Reshaping a nanobody against flagellar FliJ

An arginine stands out on one helix of the target, the flagellar protein FliJ, its positive charge bordering a patch of leucine, methionine and aromatic side chains. The binder facing it is a 113-residue nanobody. All structures and outcomes here are predictions from a structural model, plausible but never measured.

Target sequence: MKEQIDTLRRLAGVRGNRVREMLGRVNYQRGLCQRYRNNITGLNRLCGFVVPTSTALQRGNQQQYKATLFKMLALQQRELEVAEQTLERIQAELLQAMRGEKVLEHVIESRLEQWQAQLARQEQKIQDGLAAQAWWRGQD

Starting nanobody: QVQLVESGGGLVQPGRSLRLSCAASGYTISGTPLAWYRQAPGKQRELVASIFFLGLTYYADSVKGRFTISRDNGKNTVYLQMNSLKPEDTAVYYCNVDALRYWGQGTQVTVSS

Numbering is sequential along each chain, with no antibody scheme. At the start, the binder's CDR2 loop lays Phe52, Phe53, Leu56 and Tyr58 across the surface around target Tyr65 and Met72. Its CDR3 loop covers target Gly42, Leu46 and Phe49 and hydrogen-bonds to the arginine, Arg45. Each variant mutates the running best, initially this nanobody.

1. Is my colleague justified in thinking that F52A+F53L binds more poorly than the running best? Prediction: Yes, binding is weaker. Binder Phe52 rests against target Leu43, Leu69 and Met72, and binder Phe53 against target Met72, Leu75 and Gln76. The variant cannot be placed reliably. Removing both rings probably sacrifices hydrophobic packing, though neither mutation can be blamed separately.

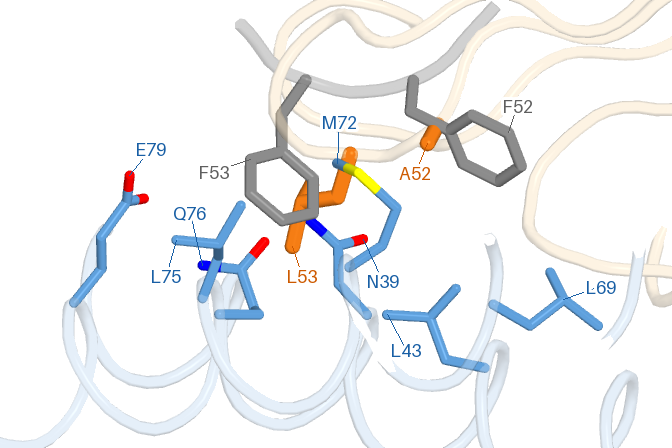
F52A+F53L is overlaid on the earlier pose, with old side chains gray, new ones orange and target residues, including Leu43, Met72 and Gln76, blue. Each close-up shows one of several predicted models, with close polar atoms joined by dashes; a bond that most other predictions lack is treated as absent in the text.

2. Is L100W a poorer binder than the running best? Prediction: Yes, a poorer binder. Leu100 in the binder's CDR3 nestles against target Leu46 and Phe49, where helix gives way to loop. Tryptophan has no dependable placement; it is also hydrophobic, but may be the wrong shape for this spot.

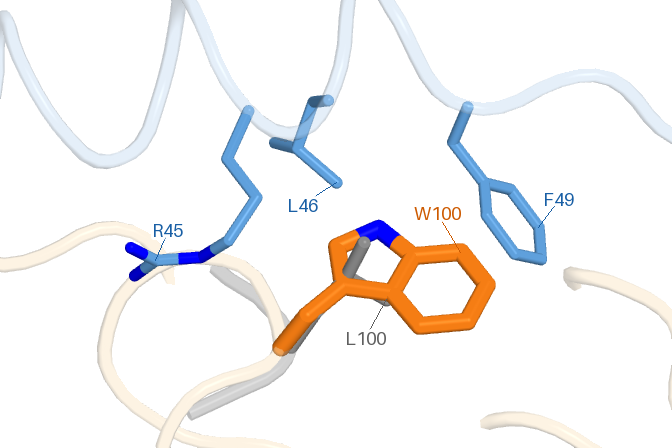
L100W is laid onto the earlier pose beside target Leu46 and Phe49.

3. If we swap in S50D+F53W, does the binder hold on any differently? Prediction: Yes, its hold weakens. Binder Ser50 grazes target Tyr65, while binder Phe53 meets target Met72, Leu75 and Gln76. The new contacts are uncertain. Burying aspartate's charge could be costly, as could accommodating the larger ring.

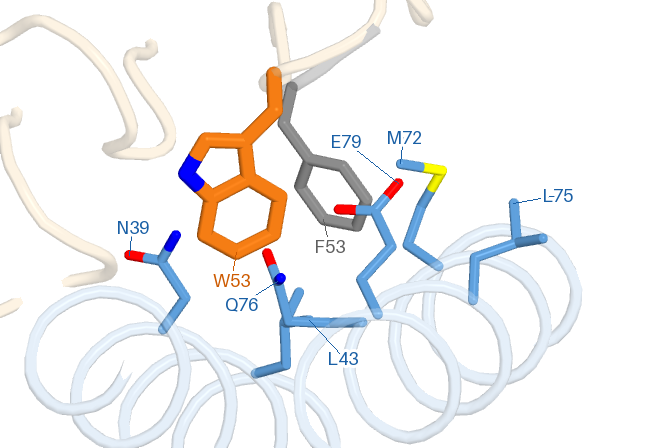
F53W is overlaid on the earlier pose near target Met72, Leu75 and Gln76.

4. Would you expect G31A to destabilise the complex? Prediction: No, stability likely stays about the same. Gly31 in the binder's CDR1 makes a backbone hydrogen bond to target Asn39, whereas alanine leans on target Arg35. The exchange may roughly balance, and the mutation is not kept.

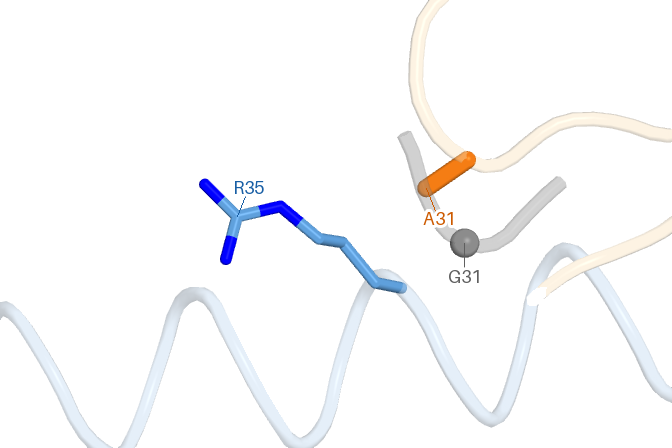
G31A is shown beside target Arg35.

5. Is L56Y+A99M an improvement over the running best? Prediction: No, it is a step backward. Binder Leu56 touches target Met72, and binder Ala99 sits against target Gly42 and Leu46. No clear binding mode emerges. Glycine lets a partner approach a helix closely, so methionine may crowd that spot, although the tyrosine could also be responsible.

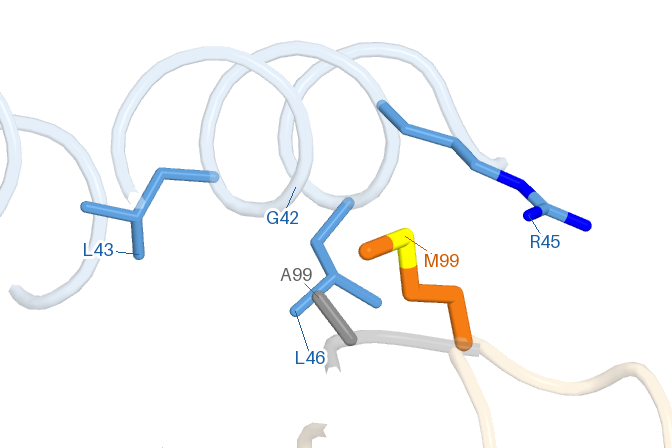
A99M is shown with target Gly42, Arg45 and Leu46.

6. What is the binding outcome of L56I+Y58L? Prediction: A reduction. Binder Leu56 contacts target Met72, and binder Tyr58 lies against target Tyr65. Where their replacements settle is unclear. Losing the contact between aromatic rings may hurt, and so may isoleucine's branching close to the backbone.

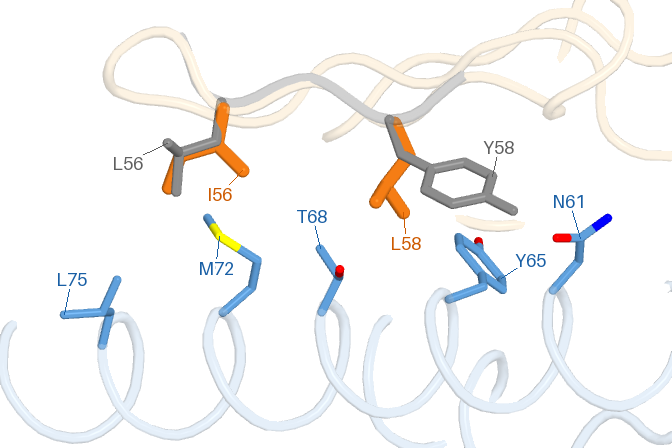
L56I+Y58L is laid onto the earlier pose near target Tyr65 and Met72.

7. My colleague thinks F52V binds more poorly than the running best; do you agree? Prediction: Yes, it binds less well. This variant isolates binder position 52, and its pose is unresolved. Valine is hydrophobic but short, and probably cannot span target Leu43, Leu69 and Met72 as the phenylalanine ring does.

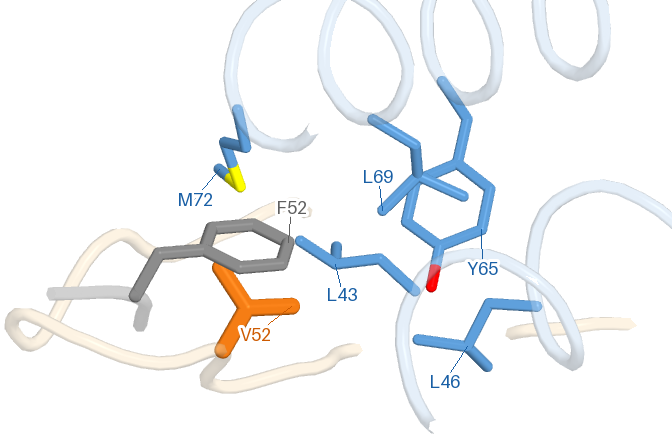
F52V is shown among target Leu43, Leu69 and Met72.

8. Is F53Y+L54K a poorer binder than the running best? Prediction: No, a roughly equivalent one. Binder residue 53 leaves target Met72, Leu75 and Gln76 for target Tyr36. Binder Leu54 only brushes target Glu79, whereas lysine forms a salt bridge with it. Such bridges often gain little in competition with water, which may be the case here. Neither mutation is kept.

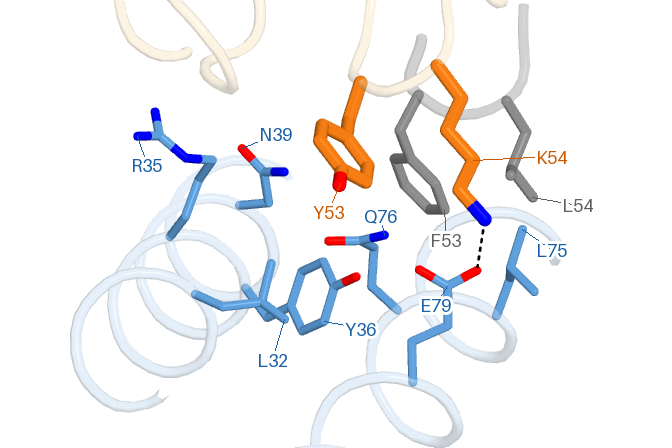
F53Y+L54K is shown with target Tyr36, Gln76 and Glu79.

9. If we swap in F53T+L56T, does the binder's grip change? Prediction: Yes, it loosens. Binder Phe53 and Leu56 both cover target Met72, and the variant finds no convincing placement. Smaller, more polar threonines probably shield that greasy side chain less well.

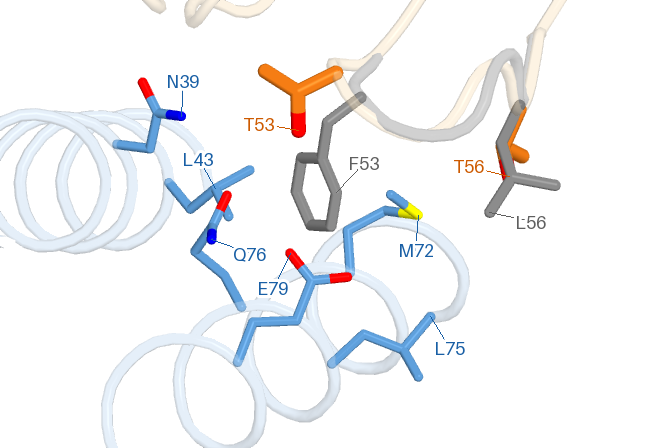
F53T+L56T is overlaid on the earlier pose near target Met72 and Leu75.

10. Would you expect D98E to destabilise the complex? Prediction: Yes, the complex is likely destabilised. Binder Asp98 has a backbone hydrogen bond to target Arg45, while glutamate's contacts cannot be assigned. Since the charge is unchanged, side-chain length may matter, but the backbone contact alone does not explain the loss.

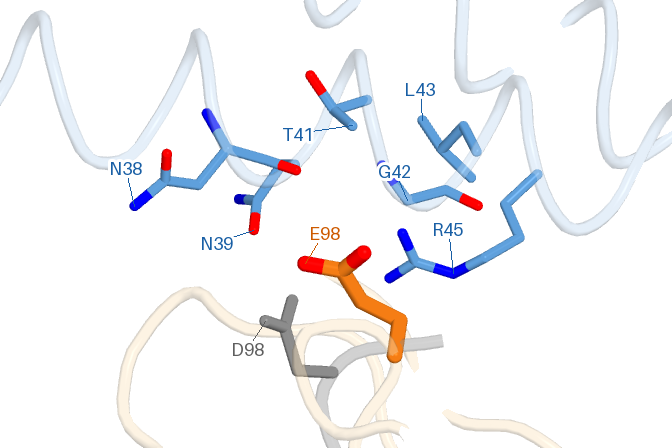
D98E is laid onto the earlier pose near target Thr41 and Arg45.

11. Is Y58F an improvement over the running best? Prediction: Yes, an improvement. Without its hydroxyl, binder residue 58 keeps target Tyr65 and adds target Gln64. Binder Ser50 now hydrogen-bonds to that tyrosine, binder Phe52 also touches it, and binder Pro33 reaches target Leu46. The less polar ring may let the surfaces settle closer. Y58F is carried forward.

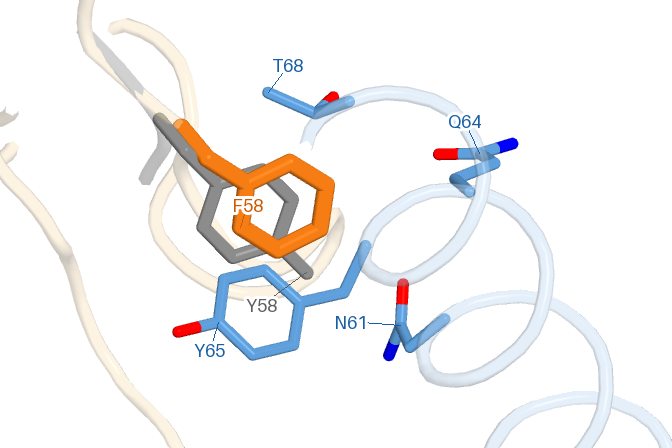
Y58F is shown with target Gln64, Tyr65 and Thr68.

12. What does S50T+L100M do to binding? Prediction: It reduces it. Binder Ser50 hydrogen-bonds to and lies against target Tyr65, while binder Leu100 fits against target Leu46 and Phe49. The variant's arrangement is uncertain. Threonine's extra methyl could disturb the bond, or flexible methionine could fit less snugly than leucine.

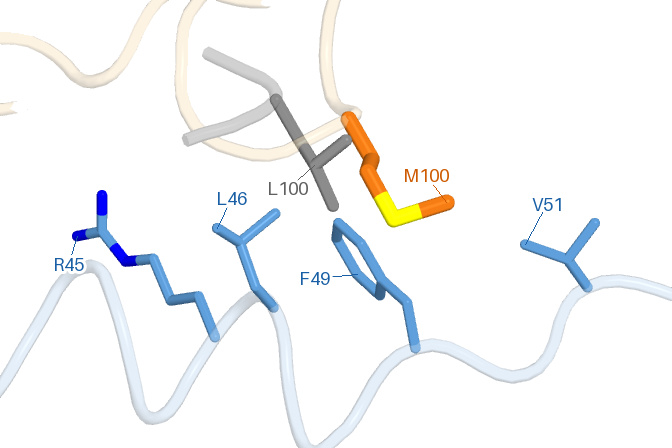
L100M is shown with target Leu46, Phe49 and Val51.

13. Is it true, as my colleague thinks, that F52W+F53A binds more poorly than the running best? Prediction: No, it binds more strongly. The pose shifts. Binder residue 52 keeps target Leu43 but trades Tyr65, Leu69 and Met72 for Asn39, Gly42 and Leu46. Binder residue 53 leaves target Gln76 for Arg35 and a backbone hydrogen bond to Asn39. Binder Gly31 gains a backbone hydrogen bond to target Asn38, and binder Leu54 meets target Leu32 and Arg35, while the contacts gained with Y58F disappear. The broad indole may suit the open surface over target Gly42, with alanine making room. Both mutations are carried forward, their contributions inseparable.

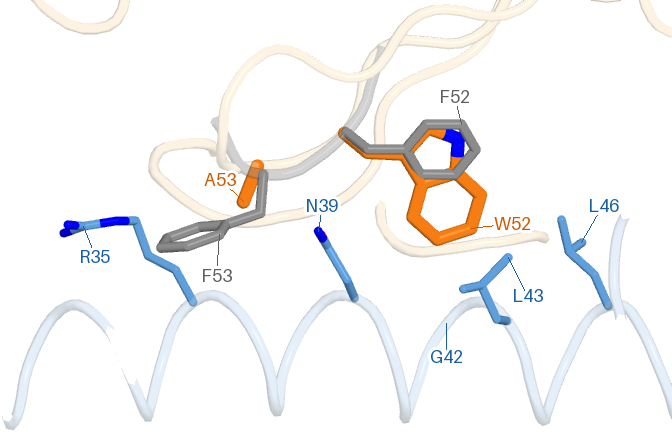
F52W+F53A is shown near target Arg35, Asn39 and Gly42, with the old binder laid onto the new pose.

14. Is G31Q+P33I a poorer binder than the running best? Prediction: Yes, far poorer. Binder Gly31 has its backbone bond to target Asn38, and binder Pro33 skims target Gly42. No trustworthy pose remains. Glycine permits unusual backbone angles and proline restricts them, so replacing both may reshape CDR1, besides adding bulk.

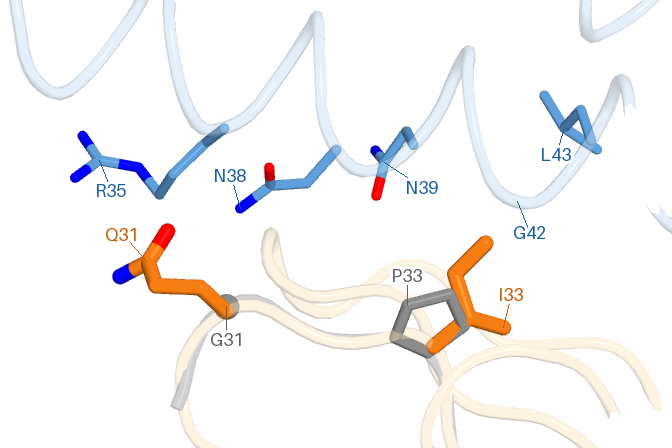
G31Q+P33I is overlaid on the earlier pose near target Asn38 and Gly42.

15. With W52Y+R101D swapped in, does the binder hold on differently? Prediction: Yes, it loses much of its hold. Binder Trp52 covers target Asn39, Gly42, Leu43 and Leu46, and binder Arg101 lies near the like charge of target Arg45. Aspartate should relieve that repulsion, which casts suspicion on losing the indole. With paired mutations and no reliable pose, however, either could be responsible.

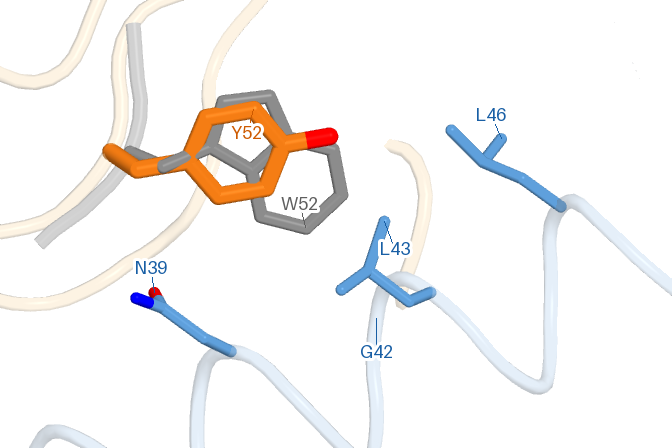
W52Y is laid onto the earlier pose beside target Asn39, Gly42, Leu43 and Leu46.

16. Would you expect A99F to destabilise the complex? Prediction: Yes, likely by a large margin. Binder Ala99 tucks against target Gly42, Arg45 and Leu46. The variant has no well-defined fit, probably because a space suited to a methyl group cannot take a ring. The earlier variant containing A99M is consistent with this.

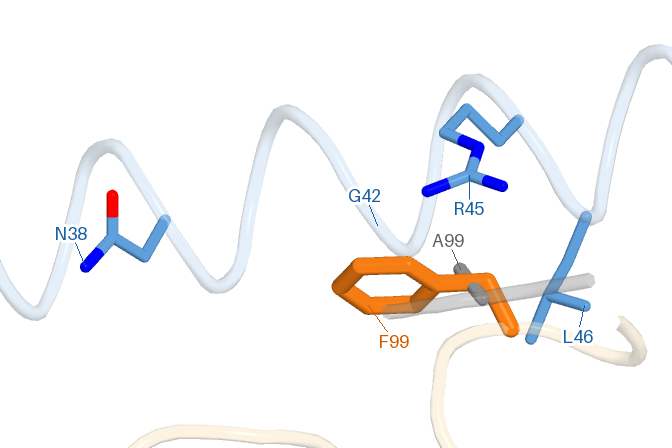
A99F is shown with target Gly42, Arg45 and Leu46.

17. Is G31D+P33W an improvement over the running best? Prediction: No, it is a large step backward. The binder again gives up Gly31, bonded to target Asn38, and Pro33, just within reach of target Gly42. The resulting contacts are unknown. Crowding or a distorted CDR1 would fit both this variant and G31Q+P33I.

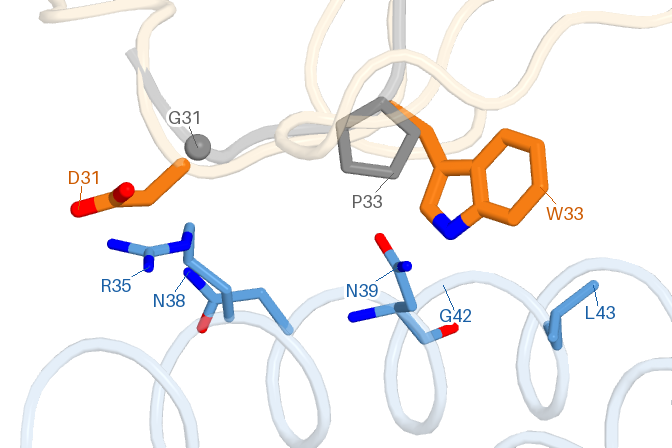
G31D+P33W is overlaid on the earlier pose near target Arg35, Asn38 and Gly42.

18. What is the binding outcome of A53L+R101M? Prediction: An improvement. Binder Leu53 keeps alanine's contact with target Arg35 and backbone bond to Asn39, and adds packing against target Asn38 and Asn39. Binder Met101 lies along target Arg45, replacing a close pairing of positive charges. Fuller packing, reduced repulsion or both may explain the gain. Both mutations are kept.

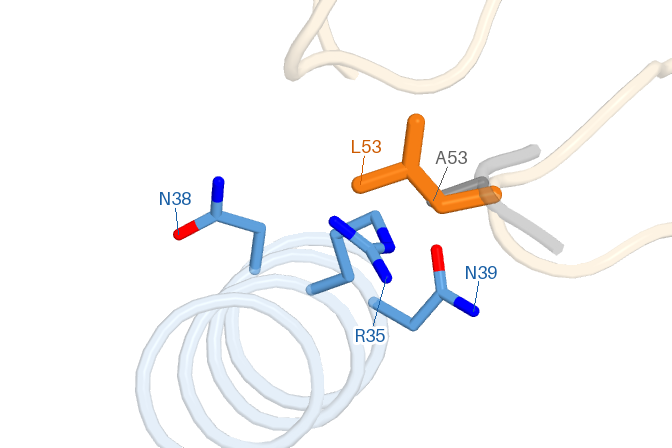
A53L is shown with target Arg35, Asn38 and Asn39.

The overall best design carries F52W+F53L+Y58F+R101M relative to the start. It is predicted to bind far better than the starting nanobody, with moderate confidence in the modelled interface.

Final sequence: QVQLVESGGGLVQPGRSLRLSCAASGYTISGTPLAWYRQAPGKQRELVASIWLLGLTFYADSVKGRFTISRDNGKNTVYLQMNSLKPEDTAVYYCNVDALMYWGQGTQVTVSS

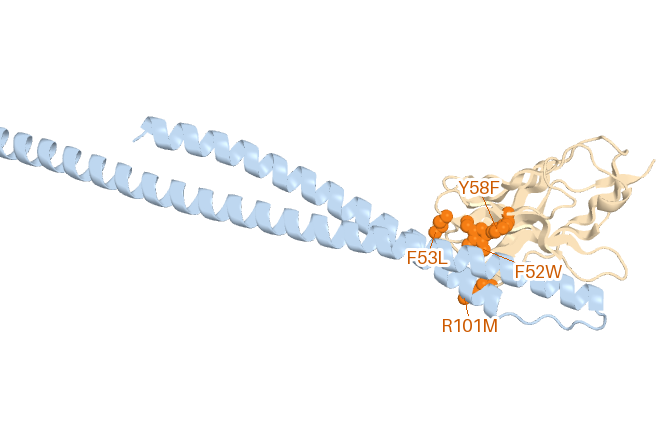
The final complex shows the target in pale blue and the binder in pale orange, with side chains that differ from the start as orange spheres.

What does FliJ want from a binder? The predictions favor hydrophobic cover along the target helix from Leu32 to Leu46. In the binder's CDR2, that means a large aromatic at 52, with tryptophan spanning target Asn39, Gly42, Leu43, Leu46 and Met72. Beside that tryptophan, binder Leu53 and Leu54 cover the stretch around target Arg35. Binder position 58 favors phenylalanine over tyrosine, at least before the pose shifts, and ends up against target Thr68.

In the binder's CDR3, the predictions favor small Ala99 over target Gly42, and Leu100 against target Leu46 and Phe49. Target Arg45 is met by binder Asp98, through a salt bridge and a backbone hydrogen bond, and by uncharged binder Met101.

They disfavor a small residue at binder position 52, bulk at 99, tryptophan at 100 and glutamate at 98. On the evidence of paired mutations only, they also argue against replacing binder Ser50 or putting larger side chains at both Gly31 and Pro33 in CDR1.